The starting design is a nanobody directed at large ribosomal subunit protein uL14 from Methanopyrus kandleri, and it has no reliably predicted position on that target. All structures and outcomes here are computed rather than measured, so real binding may differ.

Target: MKAIKAKSPHAALPVGARLVCADNTGARELQIIAVKGYKGVRRRLPNAGIGDMVVCSVKEGTPDMRKEVVNAVIVRQRKEYRRPDGTRVKFEDNAAVIVTPDGAPRGSEIRGPVAKEAAERWPRIGSIASIIV

Starting binder: EVQLVESGGGLVQPGGSLRLSCAASGFVFNLYYMSWVRQAPGKGLEWVATISAEGDKTYYVDSVKGRFTISRDNAKKSLYLQMNSLRAEDTAVYYCARVSAYADDPTDINGLDHRGQGTLVTVSS

Predicted structure:
Amino acid sequence: MKAIKAKSPHAALPVGARLVCADNTGARELQIIAVKGYKGVRRRLPNAGIGDMVVCSVKEGTPDMRKEVVNAVIVRQRKEYRRPDGTRVKFEDNAAVIVTPDGAPRGSEIRGPVAKEAAERWPRIGSIASIIV
Amino acid sequence: EVQLVESGGGLVQPGGSLRLSCAASGFVFNLYYMSWVRQAPGKGLEWVATISAEGDKTYYVDSVKGRFTISRDNAKKSLYLQMNSLRAEDTAVYYCARVSAYADDPTDINGLDHRGQGTLVTVSS
Repeated sequence: MKAIKAKSPHAALPVGARLVCADNTGARELQIIAVKGYKGVRRRLPNAGIGDMVVCSVKEGTPDMRKEVVNAVIVRQRKEYRRPDGTRVKFEDNAAVIVTPDGAPRGSEIRGPVAKEAAERWPRIGSIASIIV
Repeated sequence: EVQLVESGGGLVQPGGSLRLSCAASGFVFNLYYMSWVRQAPGKGLEWVATISAEGDKTYYVDSVKGRFTISRDNAKKSLYLQMNSLRAEDTAVYYCARVSAYADDPTDINGLDHRGQGTLVTVSS
């Protein structure tokens, strides 16, 4: 029996991709260094998409945030994806919010829209989102 | 630079209590799960307890459940271990440790990326 989870249909962002930090933690830019998820014996998902938790380095931001390695959830992606109802969605940027390892947002507000897939997967992010698309 | 400084160790009789403290600096404390680990004389490191970043989840090795309580104060960037009903086998150097952002299992000693210098707890008649 396979022990791997189904692939994200939204995956678009490889390790090394840069993300806007959409929250008010003081971080401005993040870089993906690993994708968190299930343990595949011989496989890792190399790309991340909306709603995935990633390990990032903070590349730009306040001095206390720079050089930190953080967990973040992707809330927007530029690459178009298709929803089950046939609707196609894309965002103007690739963005994430910093979270604790269990998905609680570190910041108190999120700038710009949050994809509904991220808000549904991570209710605590949804609760501080101003706009869910 | 990540720094973790433990204090509160000492000599105590069996059945006694101690409270260990750990002062954290050099990182954003409230983003990280934190752990206590210990090393008995002549033995390897043993994971003791872990607390979630918000403090709402705690994990303990079976041998200390009901006797030890891990806690944290994120405003003070401090981690604590209240140790009650101490036994001779609890004698060890206790280390404050940070759980790596990469770790998937918060109870896995291999998921720790930093630890302090330790504080000695001796439980003896």

Residues are numbered sequentially along each chain, not by an antibody scheme. Edits are always to the binder, and the baseline is the best design so far.

## Variant 1

Problem: Would you kindly say whether Y102F with D104I is predicted to improve on the start?

Solution: No, it is roughly equal. These CDR3 edits remove a hydroxyl and a negative charge, but the more hydrophobic loop still finds no definite place on the target. The start remains the baseline.

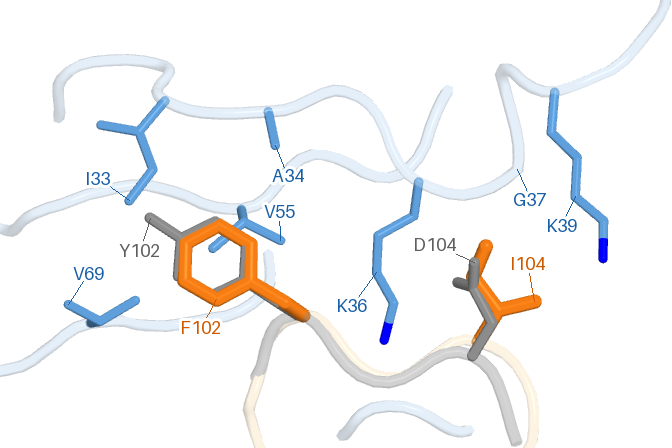
Y102F and D104I near target Ile33, Ala34, Lys36 and Val55, with old side chains gray, new ones orange and target residues blue. These views use one predicted model apiece and draw its polar contacts as dashes; the description keeps to bonds found in a majority of the models.

## Variant 2

Problem: Could you assess whether A53E with Y102T makes a better or worse predicted binder?

Solution: A worse one. CDR2 gains a charge and CDR3 loses an aromatic ring. Neither design docks convincingly, so contacts cannot explain the decline.

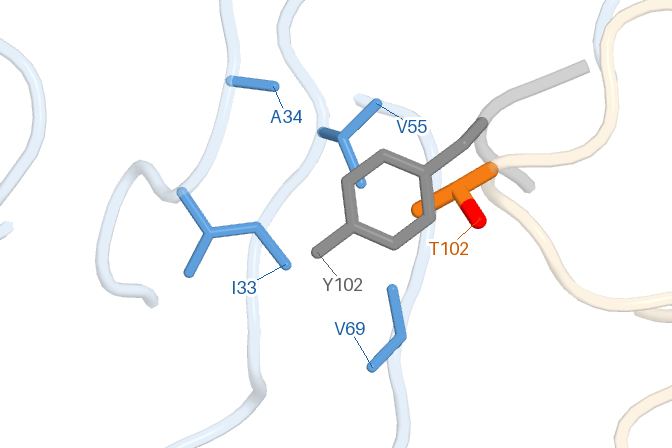
Y102T beside target Ile33, Ala34, Val55 and Val69.

## Variant 3

Problem: Is it true, as my colleague thinks, that L31D weakens predicted binding?

Solution: Yes, it does. A carboxylate replaces a hydrophobic side chain in CDR1, but with both placements uncertain, the cause is unclear.

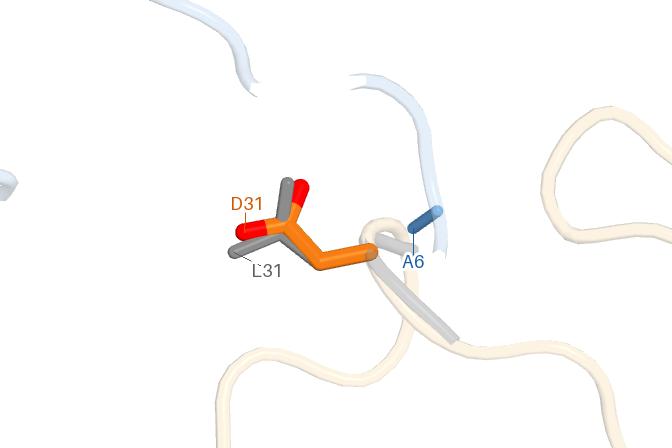
L31D near target Ala6, with the old binder laid onto the new pose.

## Variant 4

Problem: Does Y33F with A103S help or hurt predicted binding?

Solution: It helps greatly, and both edits enter the baseline. The binder now takes a defined position: its Phe33 in CDR1 rests against target Pro101 and Asp102, while its Ser103 in CDR3 makes a backbone hydrogen bond to target Lys36.

A plain aromatic ring may suit the nonpolar face of proline, and serine may favor a useful loop shape. The edits arrive together, so neither takes sole credit.

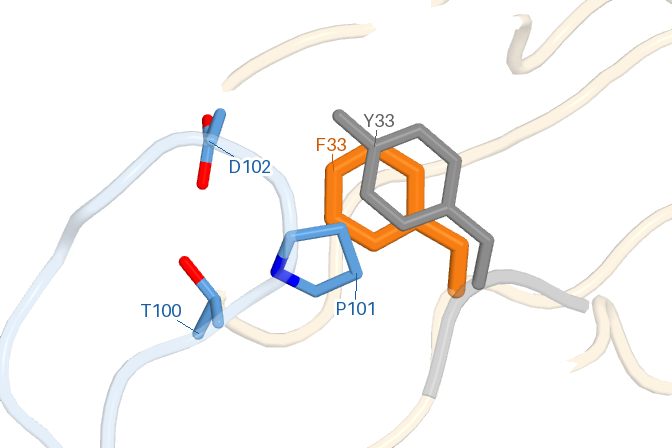
Y33F beside target Thr100, Pro101 and Asp102.

## Variant 5

Problem: Would you tell me whether F33D with Y102F is predicted to improve on the baseline?

Solution: No, it is about level, and neither edit is kept. Binder Asp33 still meets target Pro101 but loses Asp102. Binder Phe102 keeps the tyrosine's contacts with target Ile33, Ala34 and Val55, a hydrophobic patch on the strands, and adds Val69. A close approach of like charges, binder Lys57 and target Arg124, also disappears. Gains and losses may cancel.

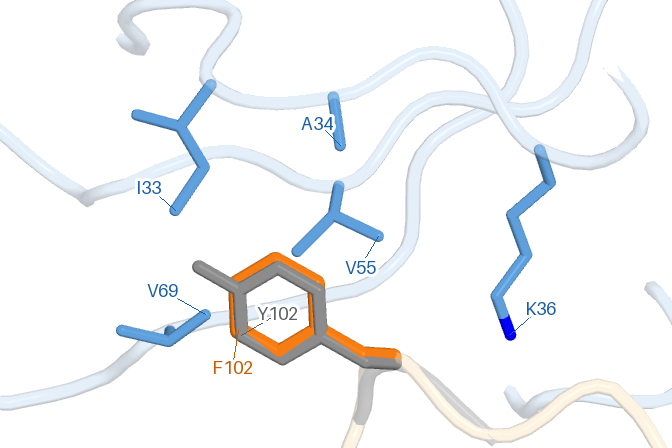
Y102F beside target Ile33, Ala34, Val55 and Val69.

## Variant 6

Problem: Could I trouble you to judge whether D104A makes a better or worse predicted binder?

Solution: A far worse one. Binder Asp104 forms a salt bridge with target Lys36, and with alanine the whole binder loses its defined position. A methyl group probably offers the lysine too little, having neither charge nor reach.

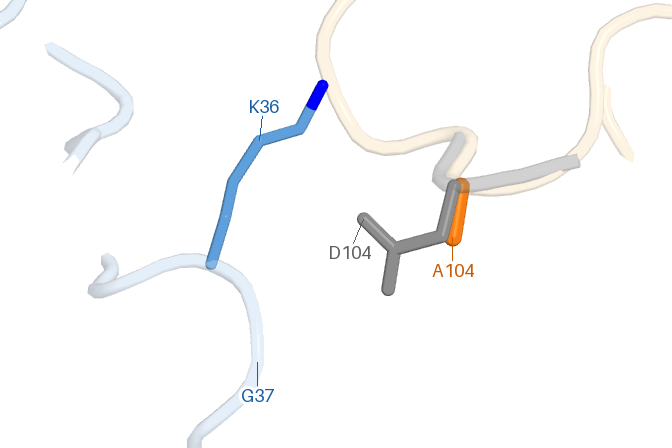
D104A beside target Lys36 and Gly37.

## Variant 7

Problem: My colleague expects F33H with A53D to bind more poorly than the baseline; does the prediction agree?

Solution: Yes, by a wide margin. In the baseline, binder Phe33 and Ala53 cover the target loop from Thr100 to Asp102, whereas the variant has no dependable placement. More polar side chains may fit poorly here, especially an acid near target Asp102, though the two effects cannot be separated.

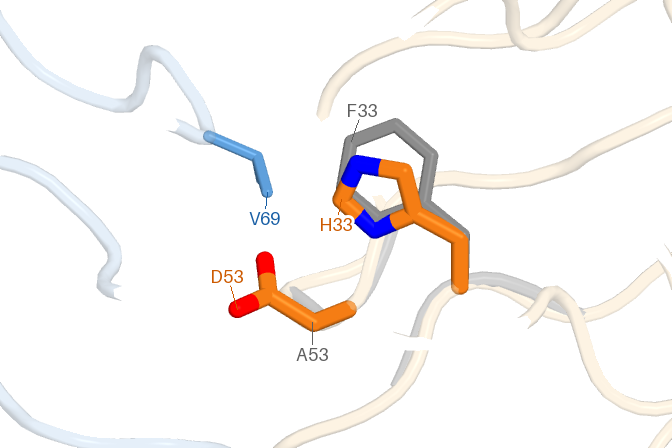
F33H and A53D with target Val69, the old binder overlaid on the new pose.

## Variant 8

Problem: Is F33A with D104H expected to help or hurt?

Solution: It hurts badly. The binder gives up both the ring against target Pro101 and Asp102 and the acid paired with target Lys36, and it no longer settles anywhere reliably. Either loss could be responsible.

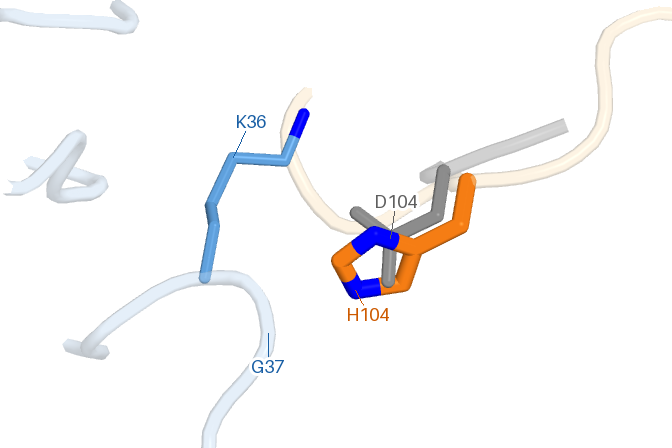
D104H beside target Lys36 and Gly37.

## Variant 9

Problem: Would you let me know whether F33Y with A101W is a predicted improvement?

Solution: No, it is a large step backward. Binder Ala101 lies against target Val69 and makes backbone hydrogen bonds to target Lys36 and Asn71, while the variant's placement is uncertain. Tryptophan may be too bulky where the backbone comes so close, and the hydroxyl restored at binder position 33 may disturb the fit at target Pro101.

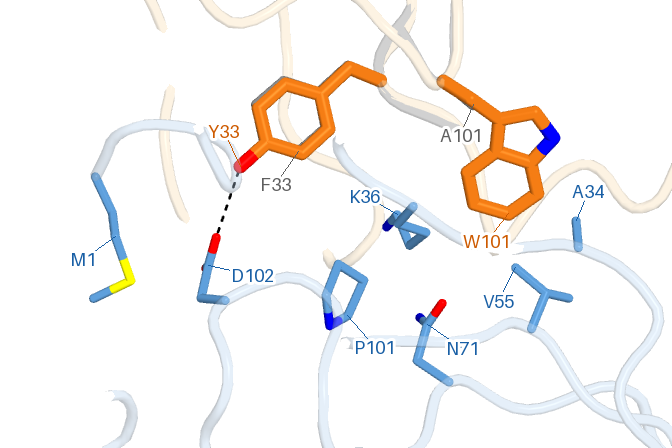
A101W and F33Y with target Lys36, Asn71, Pro101 and Asp102, the old binder overlaid on the new pose.

## Variant 10

Problem: Could you judge whether N30Q with E54D makes the modelled binder better or worse?

Solution: Neither; it stays comparable, and the baseline stands. Binder Gln30 keeps the asparagine's backbone hydrogen bond to target Arg106. The shorter acid at binder position 54 switches its salt bridge from target Arg106 to Arg124, on a helix. Binder Asp105 also gains a bridge to target Lys39, without net benefit.

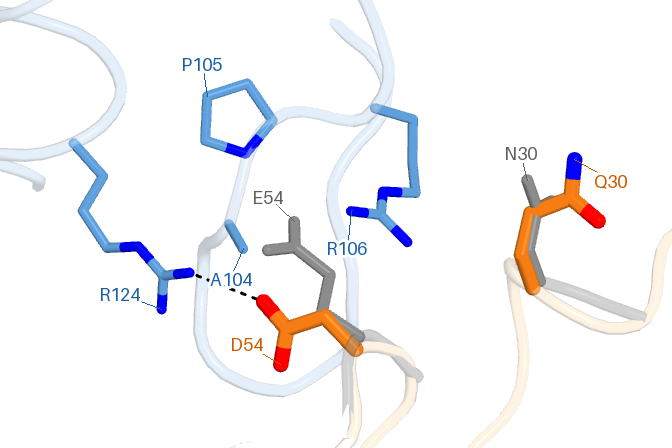
E54D and N30Q near target Arg106 and Arg124.

## Variant 11

Problem: Is my colleague right that E54D alone lowers predicted affinity?

Solution: No, predicted binding is far stronger, and E54D joins the baseline. Binder Asp54 pairs with target Arg106 just as glutamate does, so the contacts alone do not explain the gain. A shorter, less flexible side chain may hold the bridge at lower cost. Comparison with variant 10 suggests that N30Q cancels this benefit.

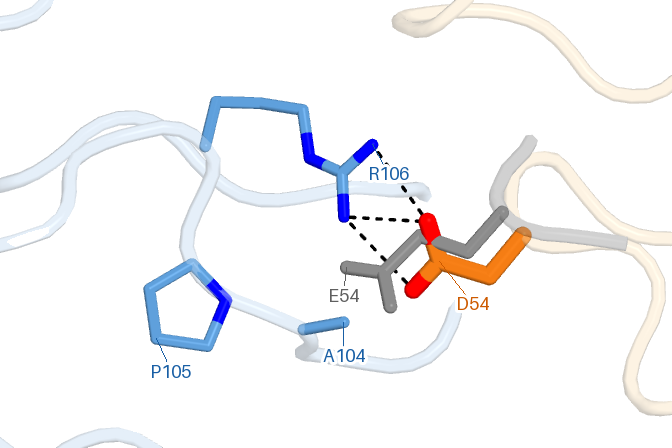
E54D beside target Ala104, Pro105 and Arg106.

## Variant 12

Problem: On this baseline, does Y102F with D104I help or hurt computed binding?

Solution: It helps slightly, and both edits are carried forward. Binder Phe102 covers target Ile33, Ala34 and Val55, as tyrosine does. In the preceding baseline, binder Asp104 has no consistent target contact any more, whereas Ile104 leans on target Lys36, plausibly along its hydrocarbon stem.

The same pair makes no difference in variant 1, which suggests that such refinements need an established interface.

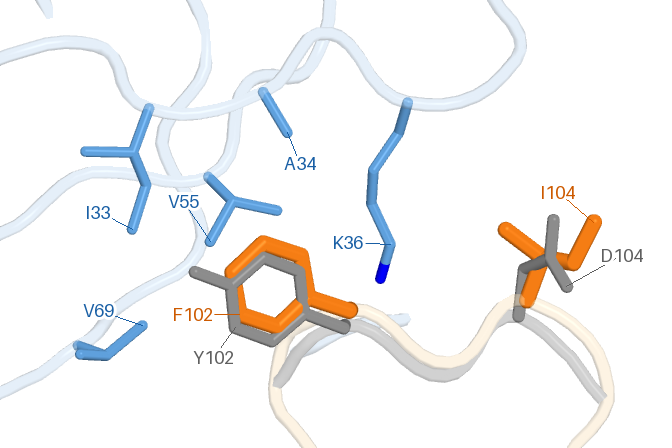
Y102F and D104I beside target Ile33, Ala34, Lys36 and Val55.

## Variant 13

Problem: Would you kindly say whether V28I with D54I is predicted to beat the baseline?

Solution: No, it falls far behind. Binder Ile28 keeps valine's packing and backbone hydrogen bond with target Glu68 and also reaches Met65. Binder Ile54, however, loses the bridge to target Arg106 and only grazes Arg124, while binder Leu31 leaves target Glu68. The missing charge pair is a likely cause, and new contacts with target Met1 and Ile4 do not compensate.

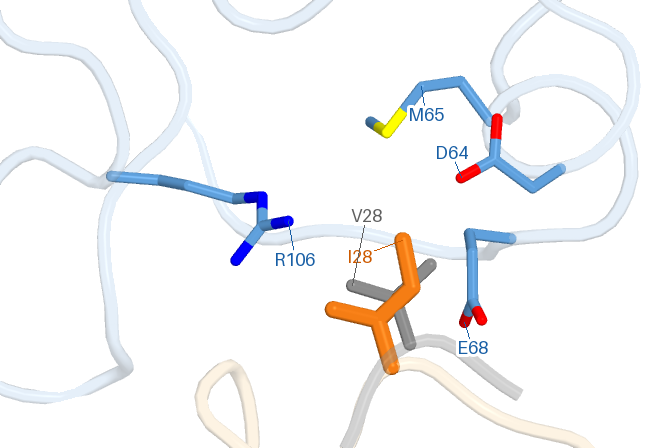
V28I beside target Asp64, Met65, Glu68 and Arg106.

## Variant 14

Problem: Could you assess whether F33Y with D54G gives a better or worse predicted binder?

Solution: A much worse one. Binder Tyr33 stays on target Pro101 and hydrogen bonds to Asp102, but binder Gly54 has no side chain to pair with target Arg106. CDR1 contacts shift too: binder Leu31 leaves that arginine, and binder Tyr32 loses its hydrogen bond to the backbone of target Val69. This again points to the acid, without isolating it.

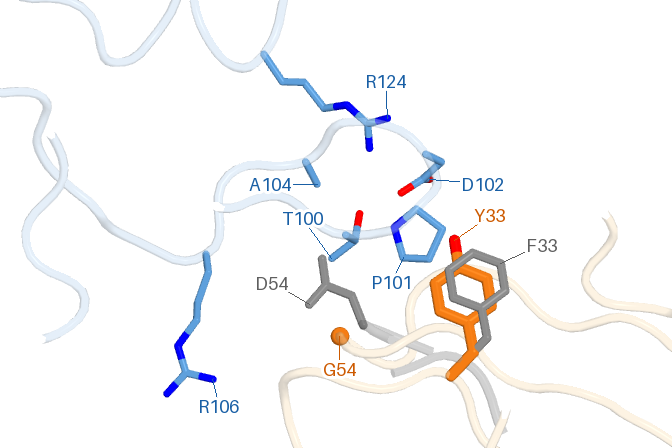
F33Y and D54G near target Pro101, Asp102, Arg106 and Arg124.

## Variant 15

Problem: Does F27H with L31Q bind more poorly in the prediction, as my colleague thinks?

Solution: Yes, far more poorly. Binder Phe27 only brushes target Glu68, while binder Leu31 nestles against target Glu68 and Arg106. With both made polar, the binder has no clear placement. Losing leucine's packing may matter more, in keeping with L31D, though the phenylalanine could support the loop's shape.

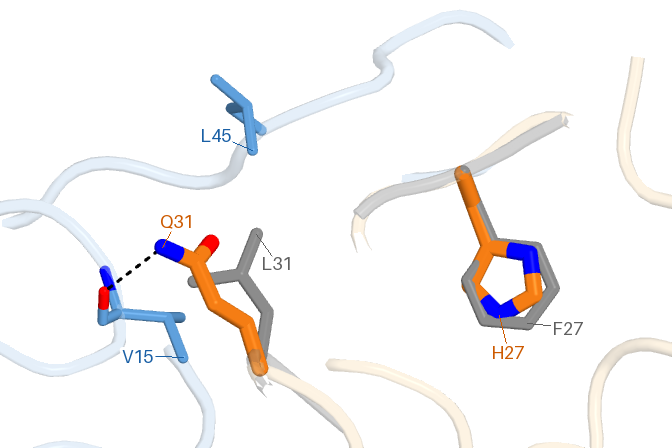
L31Q and F27H with target Val15 and Leu45, the old binder overlaid on the new pose.

## Variant 16

Problem: Does N30Q with D56T help or hurt modelled binding?

Solution: It hurts greatly. D56T removes a negative charge close to target Asp102, which would normally be welcome. Yet binder Gln30 only skims target Arg106, losing the backbone hydrogen bond, and binder Asp54 loses its bridge to the same arginine. As in variant 10, N30Q accompanies the loss of that pairing, so the longer amide may be disruptive.

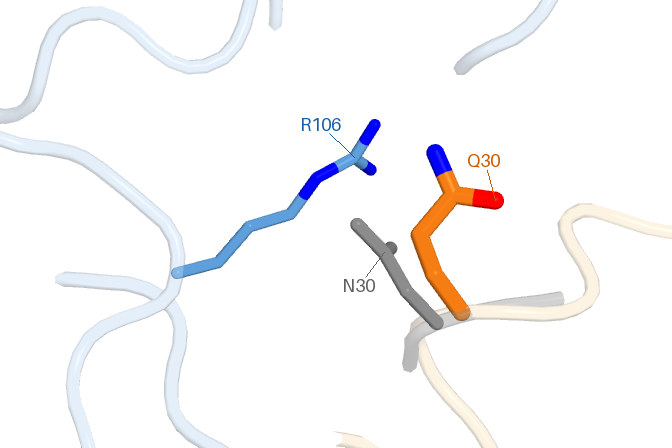
N30Q beside target Arg106.

## Variant 17

Problem: Would you tell me whether A101L is predicted to improve on the baseline?

Solution: No, it is a step backward. Binder Leu101 keeps the backbone hydrogen bonds to target Lys36 and Asn71 and extends its packing from target Val69 to Val70 and Asn71. However, binder Val28 loses its hold on target Glu68, binder Asn30 loses its bond to target Arg106, and binder Asp54 nears the like-charged target Asp102. The extra bulk seems to shift the binder at CDR1's expense.

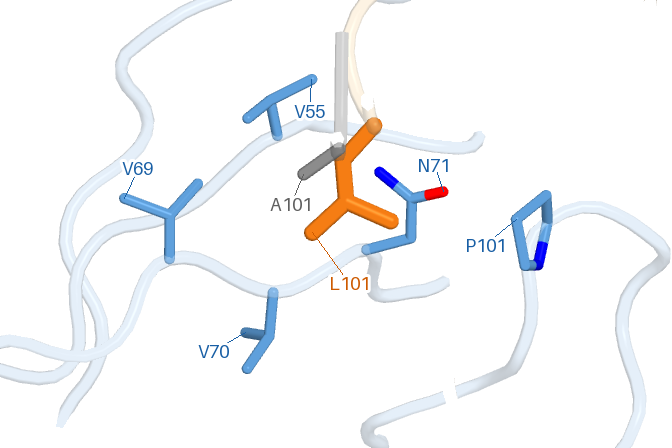
A101L beside target Val69, Val70 and Asn71.

## What this target wants

The best design is variant 12, which carries Y33F, E54D, Y102F, A103S and D104I. It is predicted to bind far better than the start, with a confidently modelled interface.

Final binder: EVQLVESGGGLVQPGGSLRLSCAASGFVFNLYFMSWVRQAPGKGLEWVATISADGDKTYYVDSVKGRFTISRDNAKKSLYLQMNSLRAEDTAVYYCARVSAFSIDPTDINGLDHRGQGTLVTVSS

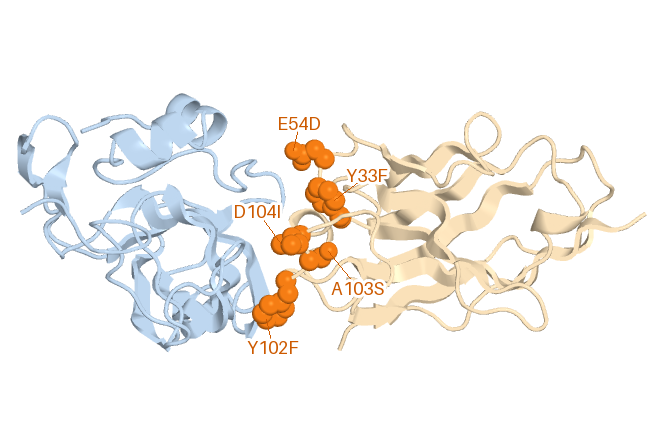
The final complex, with the target pale blue, the binder pale orange and side chains that differ from the start as orange spheres.

The predictions favor a short acid at binder position 54, paired with target Arg106; E54D is the only gain traced to a single edit. Binder Asn30 and hydrophobic Leu31 engage the same arginine, while binder Val28 and Tyr32 hold target Glu68. Against the target loop from Thr100 to Asp102, the favored binder has Phe33, a small Ala53 and a positive Lys57 that pairs with the aspartate. An acid at binder position 33 is also tolerated alongside Y102F.

In CDR3, the predictions favor a small Ala101 and Ser103, both making backbone hydrogen bonds to target Lys36, and an aromatic ring at 102 over target Ile33, Ala34 and Val55. Binder position 104 accepts aspartate or isoleucine, either of which can engage that lysine, while alanine fares badly.

They argue against bulk at binder position 101, polar replacements for Leu31 and, less certainly because the edits come in pairs, lengthening Asn30 or removing the acid at 54. Extra contacts elsewhere are not predicted to repay a weakened hold on target Arg106.